# Side-chain replacements in an antibody Fv modelled against a gammaproteobacterial GTP-binding protein

The starting design, an antibody Fv, sat against a helical face of a GTP-binding protein from Gammaproteobacteria.

Starting design: VH: EVQLVESGGGLVQPGGSLRLSCAASGFTISSYWMSWVRQAPGKGLEWVATILPDGGEKYYLDSVKGRFTISRDSSKNTLYLQMNSLRAEDTAVYYCAPFPFIPNKYWGQGTLVTVSS VL: DIQMTQSPSSLSASVGDRVTITCKASQNIAEELAWYQQKPGKAPKTLIYLADFLQTGVPSRFSGSGSGTDFTLTISSLQPEDFATYFCLQYLLPPYTFGQGTKVEIK

Target: MSLPPHDFPHLVHELPEFRERIRVLQAEDAHFARLYERYLDVSRELHGLGQDGEPLTGQAAVLASRRVHLKGVLYEMLRGD

Predicted structure:
């Protein structure tokens, strides 16, 4: 998955097979909705920093780590464990 | 069913080496952040090393850096910890877990490493 | 490095009591905090991740709260199976660090 400047990887883009389940859980599961909102916020903020072409340092490295952790938890919830 | 089984622990003299294995089933090890965590007898938990999915970037506790190497073999779905130049303070039960990426109910049962003359 | 300070180191309580354990980070770790339970001779078990998300299969009497530097694990009504040692973990940045643990004992 590449990281285009304006179309940073959204969860639906990365996990297209879960498109419908993402919509359902976002609407019906408060934990999923809160986690997904955090994922989007972190992803948006990271995208803004990555646009300056600098290596990931400090703030960007922290945001990247948080994004990966949030995505992993969202994926586990979508898998149906 | 997800399972993690650690093995390879034992008694070793200071300066010796051991390789720990963590055989995983029920999930693909290379898709997760995989870590080793240790616990000295009667003590708390201490993170040792993590290997990231895909590119396999690795992070280590400072006191083990240069001595320990975390790795995985995707064809065997197994995580490894190569421990060289062992010291008495490395004595611990070593656990394998897919964390910190997913806080995890899938801890292994641990394998004991004893470093003693 | 990020240091995690847990309080108290131990406590005694009776079945039915409300138990509160705190964890303080030396710097802002956002929501990247997990809680673990460990019984003697057993591997740790995950209770809570992302500060306040309950792991599947963990009883609802367990709850977490906090963000930034101050975090709390609460057991609303202590049960016999809850006597154990509890650890917090920050997993924002390596080295990932645990608190020293809180032993919860029967009074």
């Amino acid at each position: 998955m590449s990281l285009p400047p304006h179309d940073f990887p959204h969860l639906v883009h990365e996990l297209p097979e879960f498109r419908e389940r993402i919509r359902v859980l976002q609407a019906e599961d408060a934990h999923f909705a809160r986690l997904y909102e955090r994922y989007l916020d972190v992803s948006r903020e990271l995208h803004g920093l990555g646009q300056d072409g600098e290596p990931l340092t400090g703030q960007a490295a922290v945001l990247a780590s948080r994004r990966v952790h949030l995505k992993g938890v969202l994926y586990e919830m979508l898998r149906g464990d | 069913e997800v399972q993690l089984v650690e093995s390879g622990g034992g008694l070793v003299q200071p300066g010796g080496s051991l390789r720990l294995s963590c055989a995983a089933s029920g999930f693909t090890i290379s898709s997760y952040w995989m870590s080793w965590v240790r616990q000295a007898p009667g003590k708390g938990l201490e993170w040792v090393a993590t290997i990231l999915p895909d590119g396999g970037e690795k992070y280590y506790l400072d006191s083990v850096k240069g001595r320990f190497t975390i790795s995985r073999d995707s064809s065997k779905n197994t995580l490894y910890l190569q421990m060289n130049s062992l010291r008495a303070e490395d004595t611990a039960v070593y656990y394998c877990a897919p964390f910190p990426f997913i806080p995890n109910k899938y801890w292994g049962q641990g394998t004991l490493v004893t470093v003693s003359s | 490095d990020i240091q995690m300070t847990q309080s108290p180191s131990s406590l005694s309580a009776s079945v039915g009591d409300r138990v509160t354990i705190t964890c303080k980070a030396s710097q802002n770790i956002a929501e990247e905090l997990a809680w673990y339970q460990q019984k003697p001779g057993k591997a740790p078990k995950t209770l809570i991740y992302l500060a306040d998300f309950l792991q599947t299969g963990v009883p609802s009497r367990f709850s977490g709260s906090g963000s930034g530097t101050d975090f709390t694990l609460t057991i609303s009504s202590l049960q016999p199976e809850d006597f154990a040692t509890y650890f917090c973990l920050q997993y924002l940045l390596p080295p990932y660090t645990f608190g020293q643990g809180t032993k919860v004992e029967i009074k």

Binder residues are marked HC (heavy chain) or LC (light chain) and numbered sequentially along each chain; unmarked residues belong to the target. All structures were computed, and every statement about binding is a prediction from a modelled interface, not a measurement.

CDR-L1 and CDR-L3 covered Val62, Ser65, Arg66 and His69. CDR-L2 lay against nonpolar Leu35, Leu70 and Val73 and reached His31 and Arg34. The heavy chain met Val68, His69 and Glu76.

## 1. HC Ile102Asn

HC Ile102Asn was expected to reduce affinity relative to the starting design. The CDR-H3 isoleucine had rested against Glu76, and the asparagine design could not be placed reliably, leaving the cause uncertain.

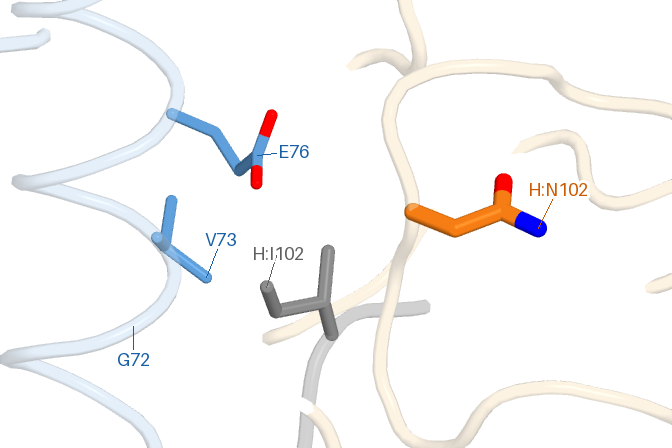
HC Ile102Asn overlaid on the earlier pose near Gly72, Val73 and Glu76, with the old side chain gray, the new one orange and target residues blue. Dashes in these pictures mark polar contacts in a single prediction; a bond that most other predictions lack is treated as absent in the text.

## 2. HC Asn104Arg/LC Ala30Phe

With HC Asn104Arg/LC Ala30Phe, the modelled interface improved, and this design became the current lead. HC Asn104 had lacked a stable contact, whereas the longer, positive arginine formed a salt bridge with Glu76 and a hydrogen bond to the Asp81 backbone. In CDR-L1, alanine had reached only Arg66, while the phenyl ring also covered Val62. Either replacement could account for the gain.

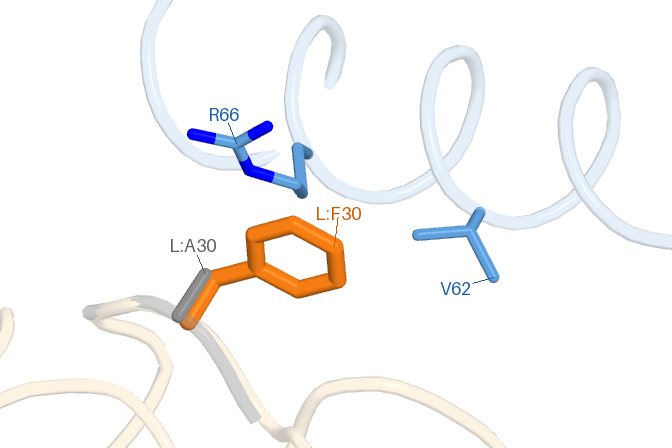
LC Ala30Phe beside Val62 and Arg66.

## 3. LC Tyr49Phe/LC Leu92Pro

The modelled interface deteriorated with LC Tyr49Phe/LC Leu92Pro. The framework tyrosine had touched Val73, while the CDR-L3 leucine lay against Val62 and Arg66 and hydrogen-bonded to Ser65 through its backbone. No dependable pose emerged. Proline restricts the backbone and may have disturbed that bond, although loss of the tyrosine hydroxyl could also have mattered.

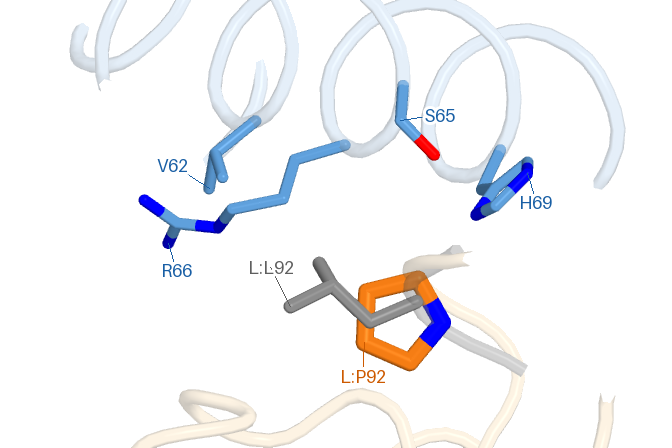
LC Leu92Pro overlaid on the earlier pose, with Val62, Ser65, Arg66 and His69.

## 4. HC Ser31Asp/HC Ile102Ser

HC Ser31Asp/HC Ile102Ser left predicted affinity essentially unchanged and was not kept. Neither residue at HC position 31 held a stable contact. HC Ile102 no longer engaged the target steadily in the current lead, and serine only grazed Glu76, so there was apparently little to lose.

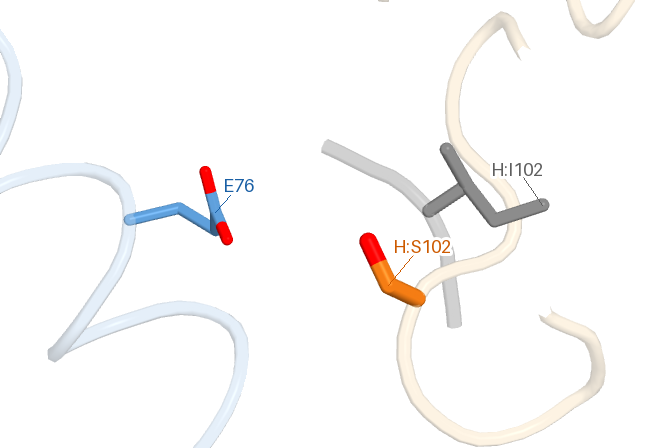
HC Ile102Ser near Glu76.

## 5. HC Pro103Leu

No appreciable change in affinity was expected from HC Pro103Leu. Leucine settled against Glu76, which proline had only brushed, but HC Tyr32 lost a hydrogen bond to Arg79. The two effects may have cancelled, and proline was retained.

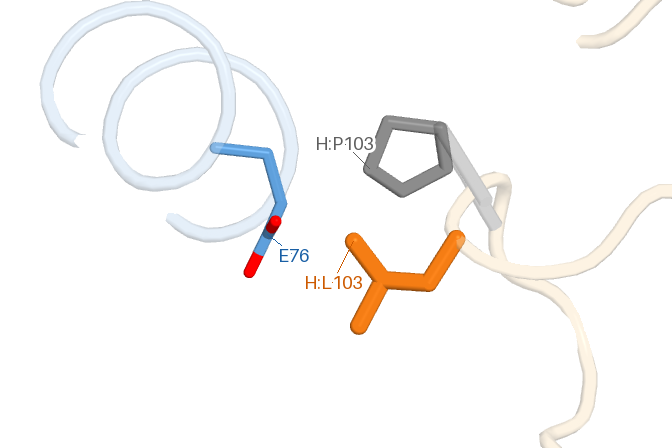
HC Pro103Leu beside Glu76.

## 6. LC Leu93Pro

LC Leu93Pro was expected to reduce affinity. Leucine had made glancing contact with Ala61, Val62 and Ser65, and proline kept no steady contact. Beyond that small loss, proline may have strained the loop carrying neighbouring LC Leu92.

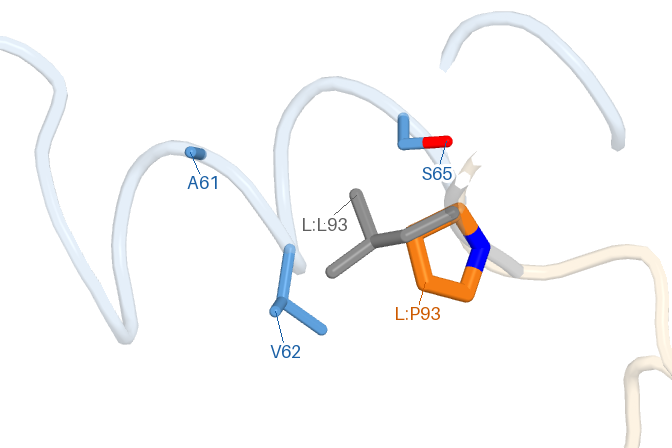
LC Leu93Pro with Ala61, Val62 and Ser65.

## 7. HC Arg104Gln/LC Phe53Ile

The modelled interface held level with HC Arg104Gln/LC Phe53Ile, and the current lead stood. Glutamine gave up the arginine's links to Glu76 and Asp81. In CDR-L2, isoleucine kept Leu35 but lost the ring's contacts with His31 and Arg34. These losses do not explain the neutral result, which suggests that the arginine's salt bridge was dispensable.

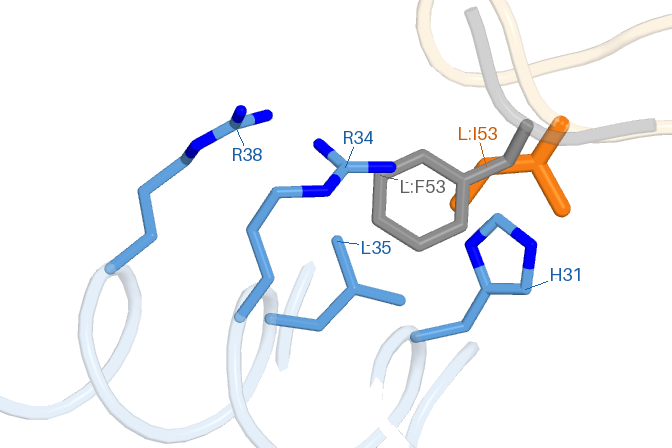
LC Phe53Ile with His31, Arg34, Leu35 and Arg38.

## 8. LC Tyr49Ser

LC Tyr49Ser caused the modelled interface to deteriorate. Tyrosine had leaned on Val73, and the serine design had no well-defined pose. A small polar side chain probably could not supply the ring's bulk beside this nonpolar patch.

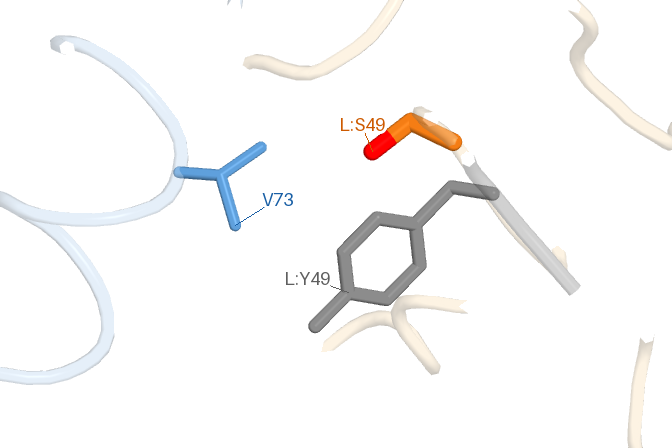
LC Tyr49Ser near Val73.

## 9. HC Phe101Gly/HC Pro103Leu

Predicted affinity stayed about the same with HC Phe101Gly/HC Pro103Leu, and neither replacement was carried forward. Glycine removed the packing against His69, while leucine, like proline, merely skimmed Glu76. Tolerance of losing an entire ring suggests that this part of CDR-H3 contributed little.

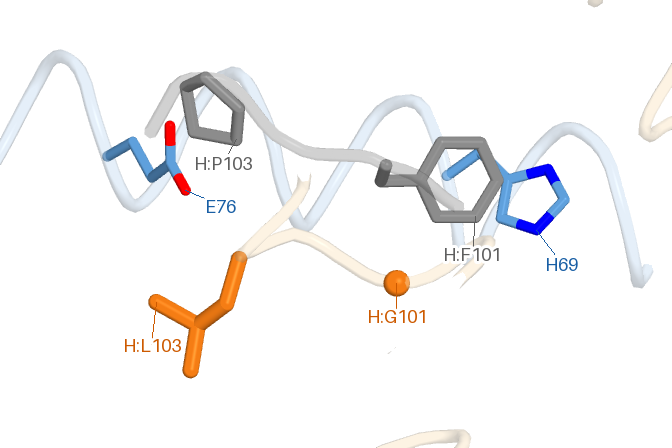
HC Phe101Gly/HC Pro103Leu with His69 and Glu76.

## 10. LC Phe30Val

LC Phe30Val was expected to reduce affinity sharply. Phenylalanine had spanned Val62 and Arg66, and with valine the binder could not be positioned with confidence. Valine is also hydrophobic, so the ring's reach and flat surface were probably what mattered. This single replacement showed that the current lead depended heavily on LC Phe30.

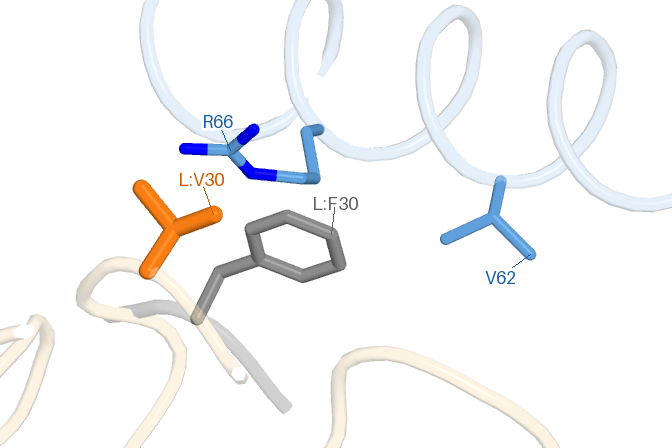
LC Phe30Val beside Val62 and Arg66.

## 11. LC Phe30Arg/LC Leu92Phe

The modelled interface deteriorated markedly with LC Phe30Arg/LC Leu92Phe. Both original residues had covered Val62 and Arg66, and no reliable pose survived their replacement. Arginine may have been repelled by Arg66, and phenylalanine may have crowded the leucine's site, but their effects could not be separated.

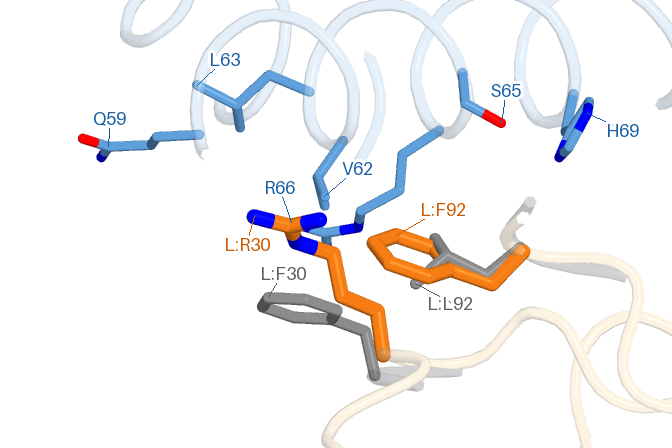
LC Phe30Arg/LC Leu92Phe overlaid on the earlier pose, near Val62, Ser65, Arg66 and His69.

## 12. HC Phe101Ser/LC Glu32Asp

Reduced affinity was expected for HC Phe101Ser/LC Glu32Asp, whose placement was uncertain. Both original residues had contacted His69; the glutamate also hydrogen-bonded to it and lay against Arg66. Because design 9 tolerated losing HC Phe101, the likelier cause was aspartate, one methylene shorter, falling short of His69.

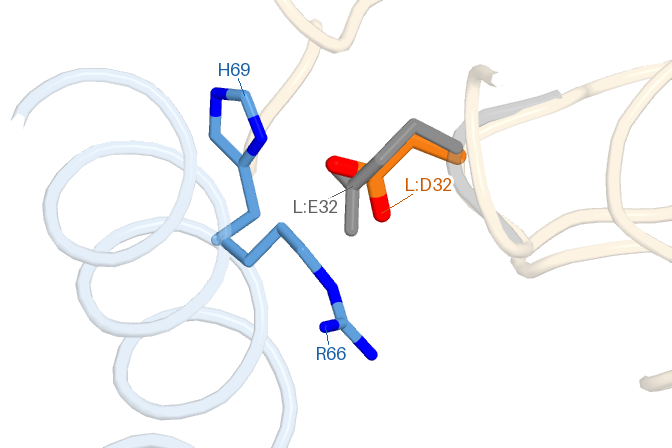
LC Glu32Asp with Arg66 and His69.

## 13. LC Phe53Leu/LC Leu92Phe

LC Phe53Leu/LC Leu92Phe was expected to reduce affinity greatly. It altered the residues facing His31, Arg34 and Leu35 and facing Val62, Ser65 and Arg66, and gave no trustworthy pose. Design 7 had tolerated an aliphatic residue at LC position 53, so suspicion fell on LC Phe92, shared with design 11.

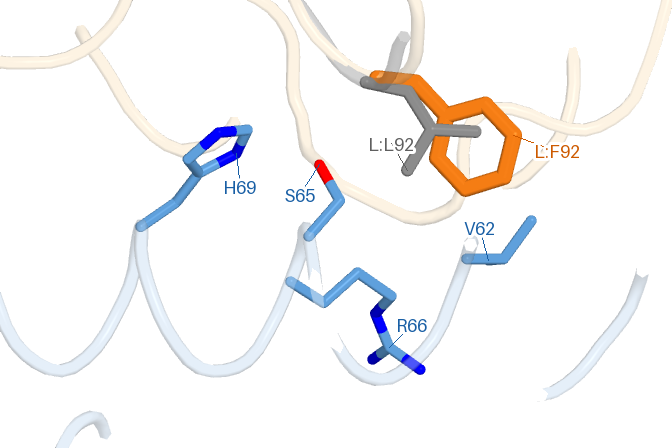
LC Leu92Phe overlaid on the earlier pose, with Val62, Ser65, Arg66 and His69.

## 14. LC Glu31Lys/LC Leu92Ile

With LC Glu31Lys/LC Leu92Ile, the modelled interface deteriorated. The glutamate had formed a salt bridge with Arg66, which lysine cannot make. Isoleucine branches nearer the backbone than leucine and may have fitted Val62 and Arg66 less well. Without a settled pose, either explanation remained possible.

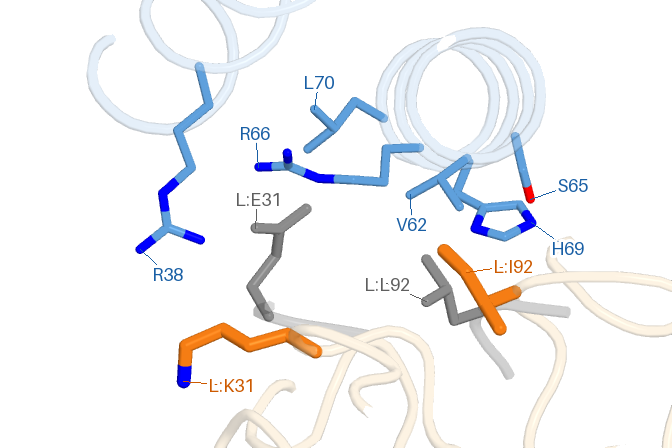
LC Glu31Lys/LC Leu92Ile near Arg38, Val62, Ser65 and Arg66.

## 15. LC Leu50Phe

LC Leu50Phe was expected to enhance affinity and joined the replacements from design 2 in the current lead. Leucine had been contacting Leu70 and Val73; phenylalanine kept both and also reached Leu35 and His69. The larger ring probably filled this mostly nonpolar patch more completely. Elsewhere, LC Glu31 gained a salt bridge with Arg38.

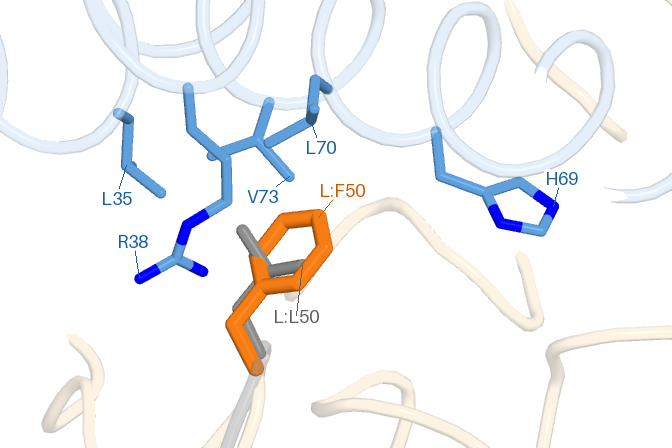
LC Leu50Phe with Leu35, Arg38, His69, Leu70 and Val73.

## 16. HC Ser31Thr/HC Phe101Leu

HC Ser31Thr/HC Phe101Leu made little difference to predicted affinity and was set aside. Threonine traded serine's faint contact with Tyr75 for one with Arg79, and leucine preserved the packing against His69. HC Arg104 regained a hydrogen bond to the Asp81 backbone while LC Glu31 lost its bridge to Arg38, perhaps an even exchange.

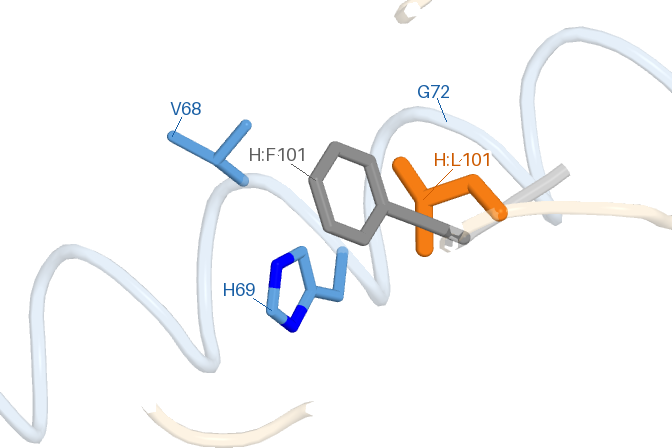
HC Phe101Leu with Val68, His69 and Gly72.

## 17. HC Tyr32Glu/LC Asp52Glu

The modelled interface improved with HC Tyr32Glu/LC Asp52Glu, which became the current lead. In CDR-L2, aspartate had paired with Arg34 alone, whereas the longer glutamate bridged Arg34 and Arg38. In CDR-H1, glutamate forfeited tyrosine's hydrogen bonds to Glu76 and Arg79 and brought a like charge near Glu76, although HC Ser31 gained a hydrogen bond to Arg79. LC Glu31 lost its bridge to Arg38, and LC Glu32 its packing against Arg66. LC Glu52 was the more plausible source of the gain, but neither replacement was tested alone.

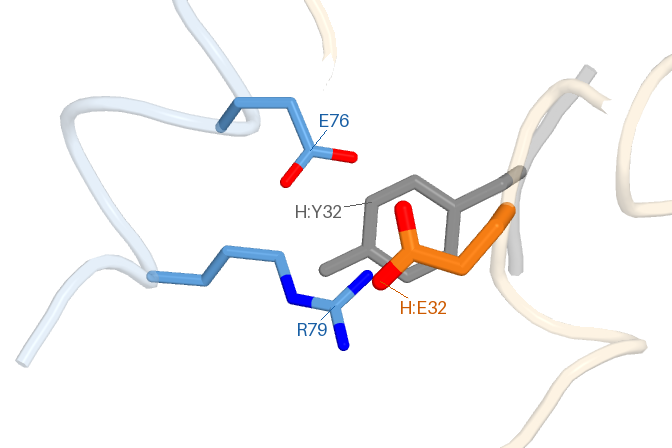
HC Tyr32Glu near Glu76 and Arg79, with the previous binder overlaid on the new pose.

## The final design and what the predictions favor

Design 17 was the best overall, carrying HC Tyr32Glu/HC Asn104Arg/LC Ala30Phe/LC Leu50Phe/LC Asp52Glu. Its modelled interface improved greatly on the start and was predicted with moderate confidence.

Final design: VH: EVQLVESGGGLVQPGGSLRLSCAASGFTISSEWMSWVRQAPGKGLEWVATILPDGGEKYYLDSVKGRFTISRDSSKNTLYLQMNSLRAEDTAVYYCAPFPFIPRKYWGQGTLVTVSS VL: DIQMTQSPSSLSASVGDRVTITCKASQNIFEELAWYQQKPGKAPKTLIYFAEFLQTGVPSRFSGSGSGTDFTLTISSLQPEDFATYFCLQYLLPPYTFGQGTKVEIK

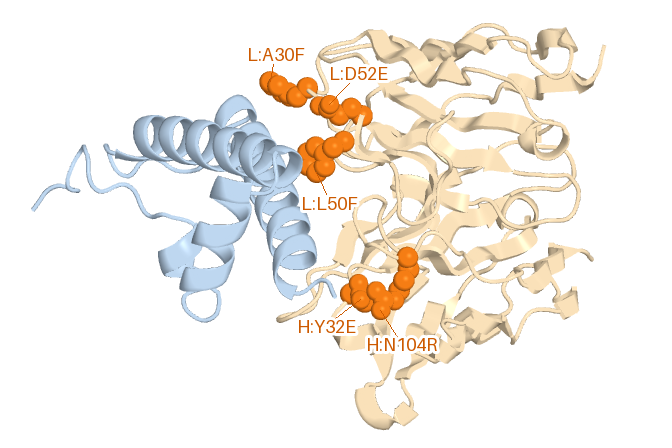
The final complex, with the target pale blue, the binder pale orange and side chains differing from the start as orange spheres.

The predictions favor a binder anchored by its light chain on two patches. Val62 and Arg66 are best covered by an aromatic ring at LC position 30 together with LC Leu92, whose backbone bonds to Ser65. Leu35, Leu70 and Val73 suit a large hydrophobic ring at LC position 50. Around these patches, long acidic side chains are favored: LC Glu31 for Arg66, LC Glu32 for His69, and LC Glu52 for Arg34 and Arg38. CDR-H3 was more permissive, apart from HC Asn102, and HC Arg104 was not among the final contacts.

The predictions argue against shrinking LC Phe30 or LC Tyr49 and against proline at LC position 93. On evidence from paired replacements only, they also disfavor proline, phenylalanine or isoleucine at LC position 92, reversing the charge of LC Glu31, and shortening LC Glu32.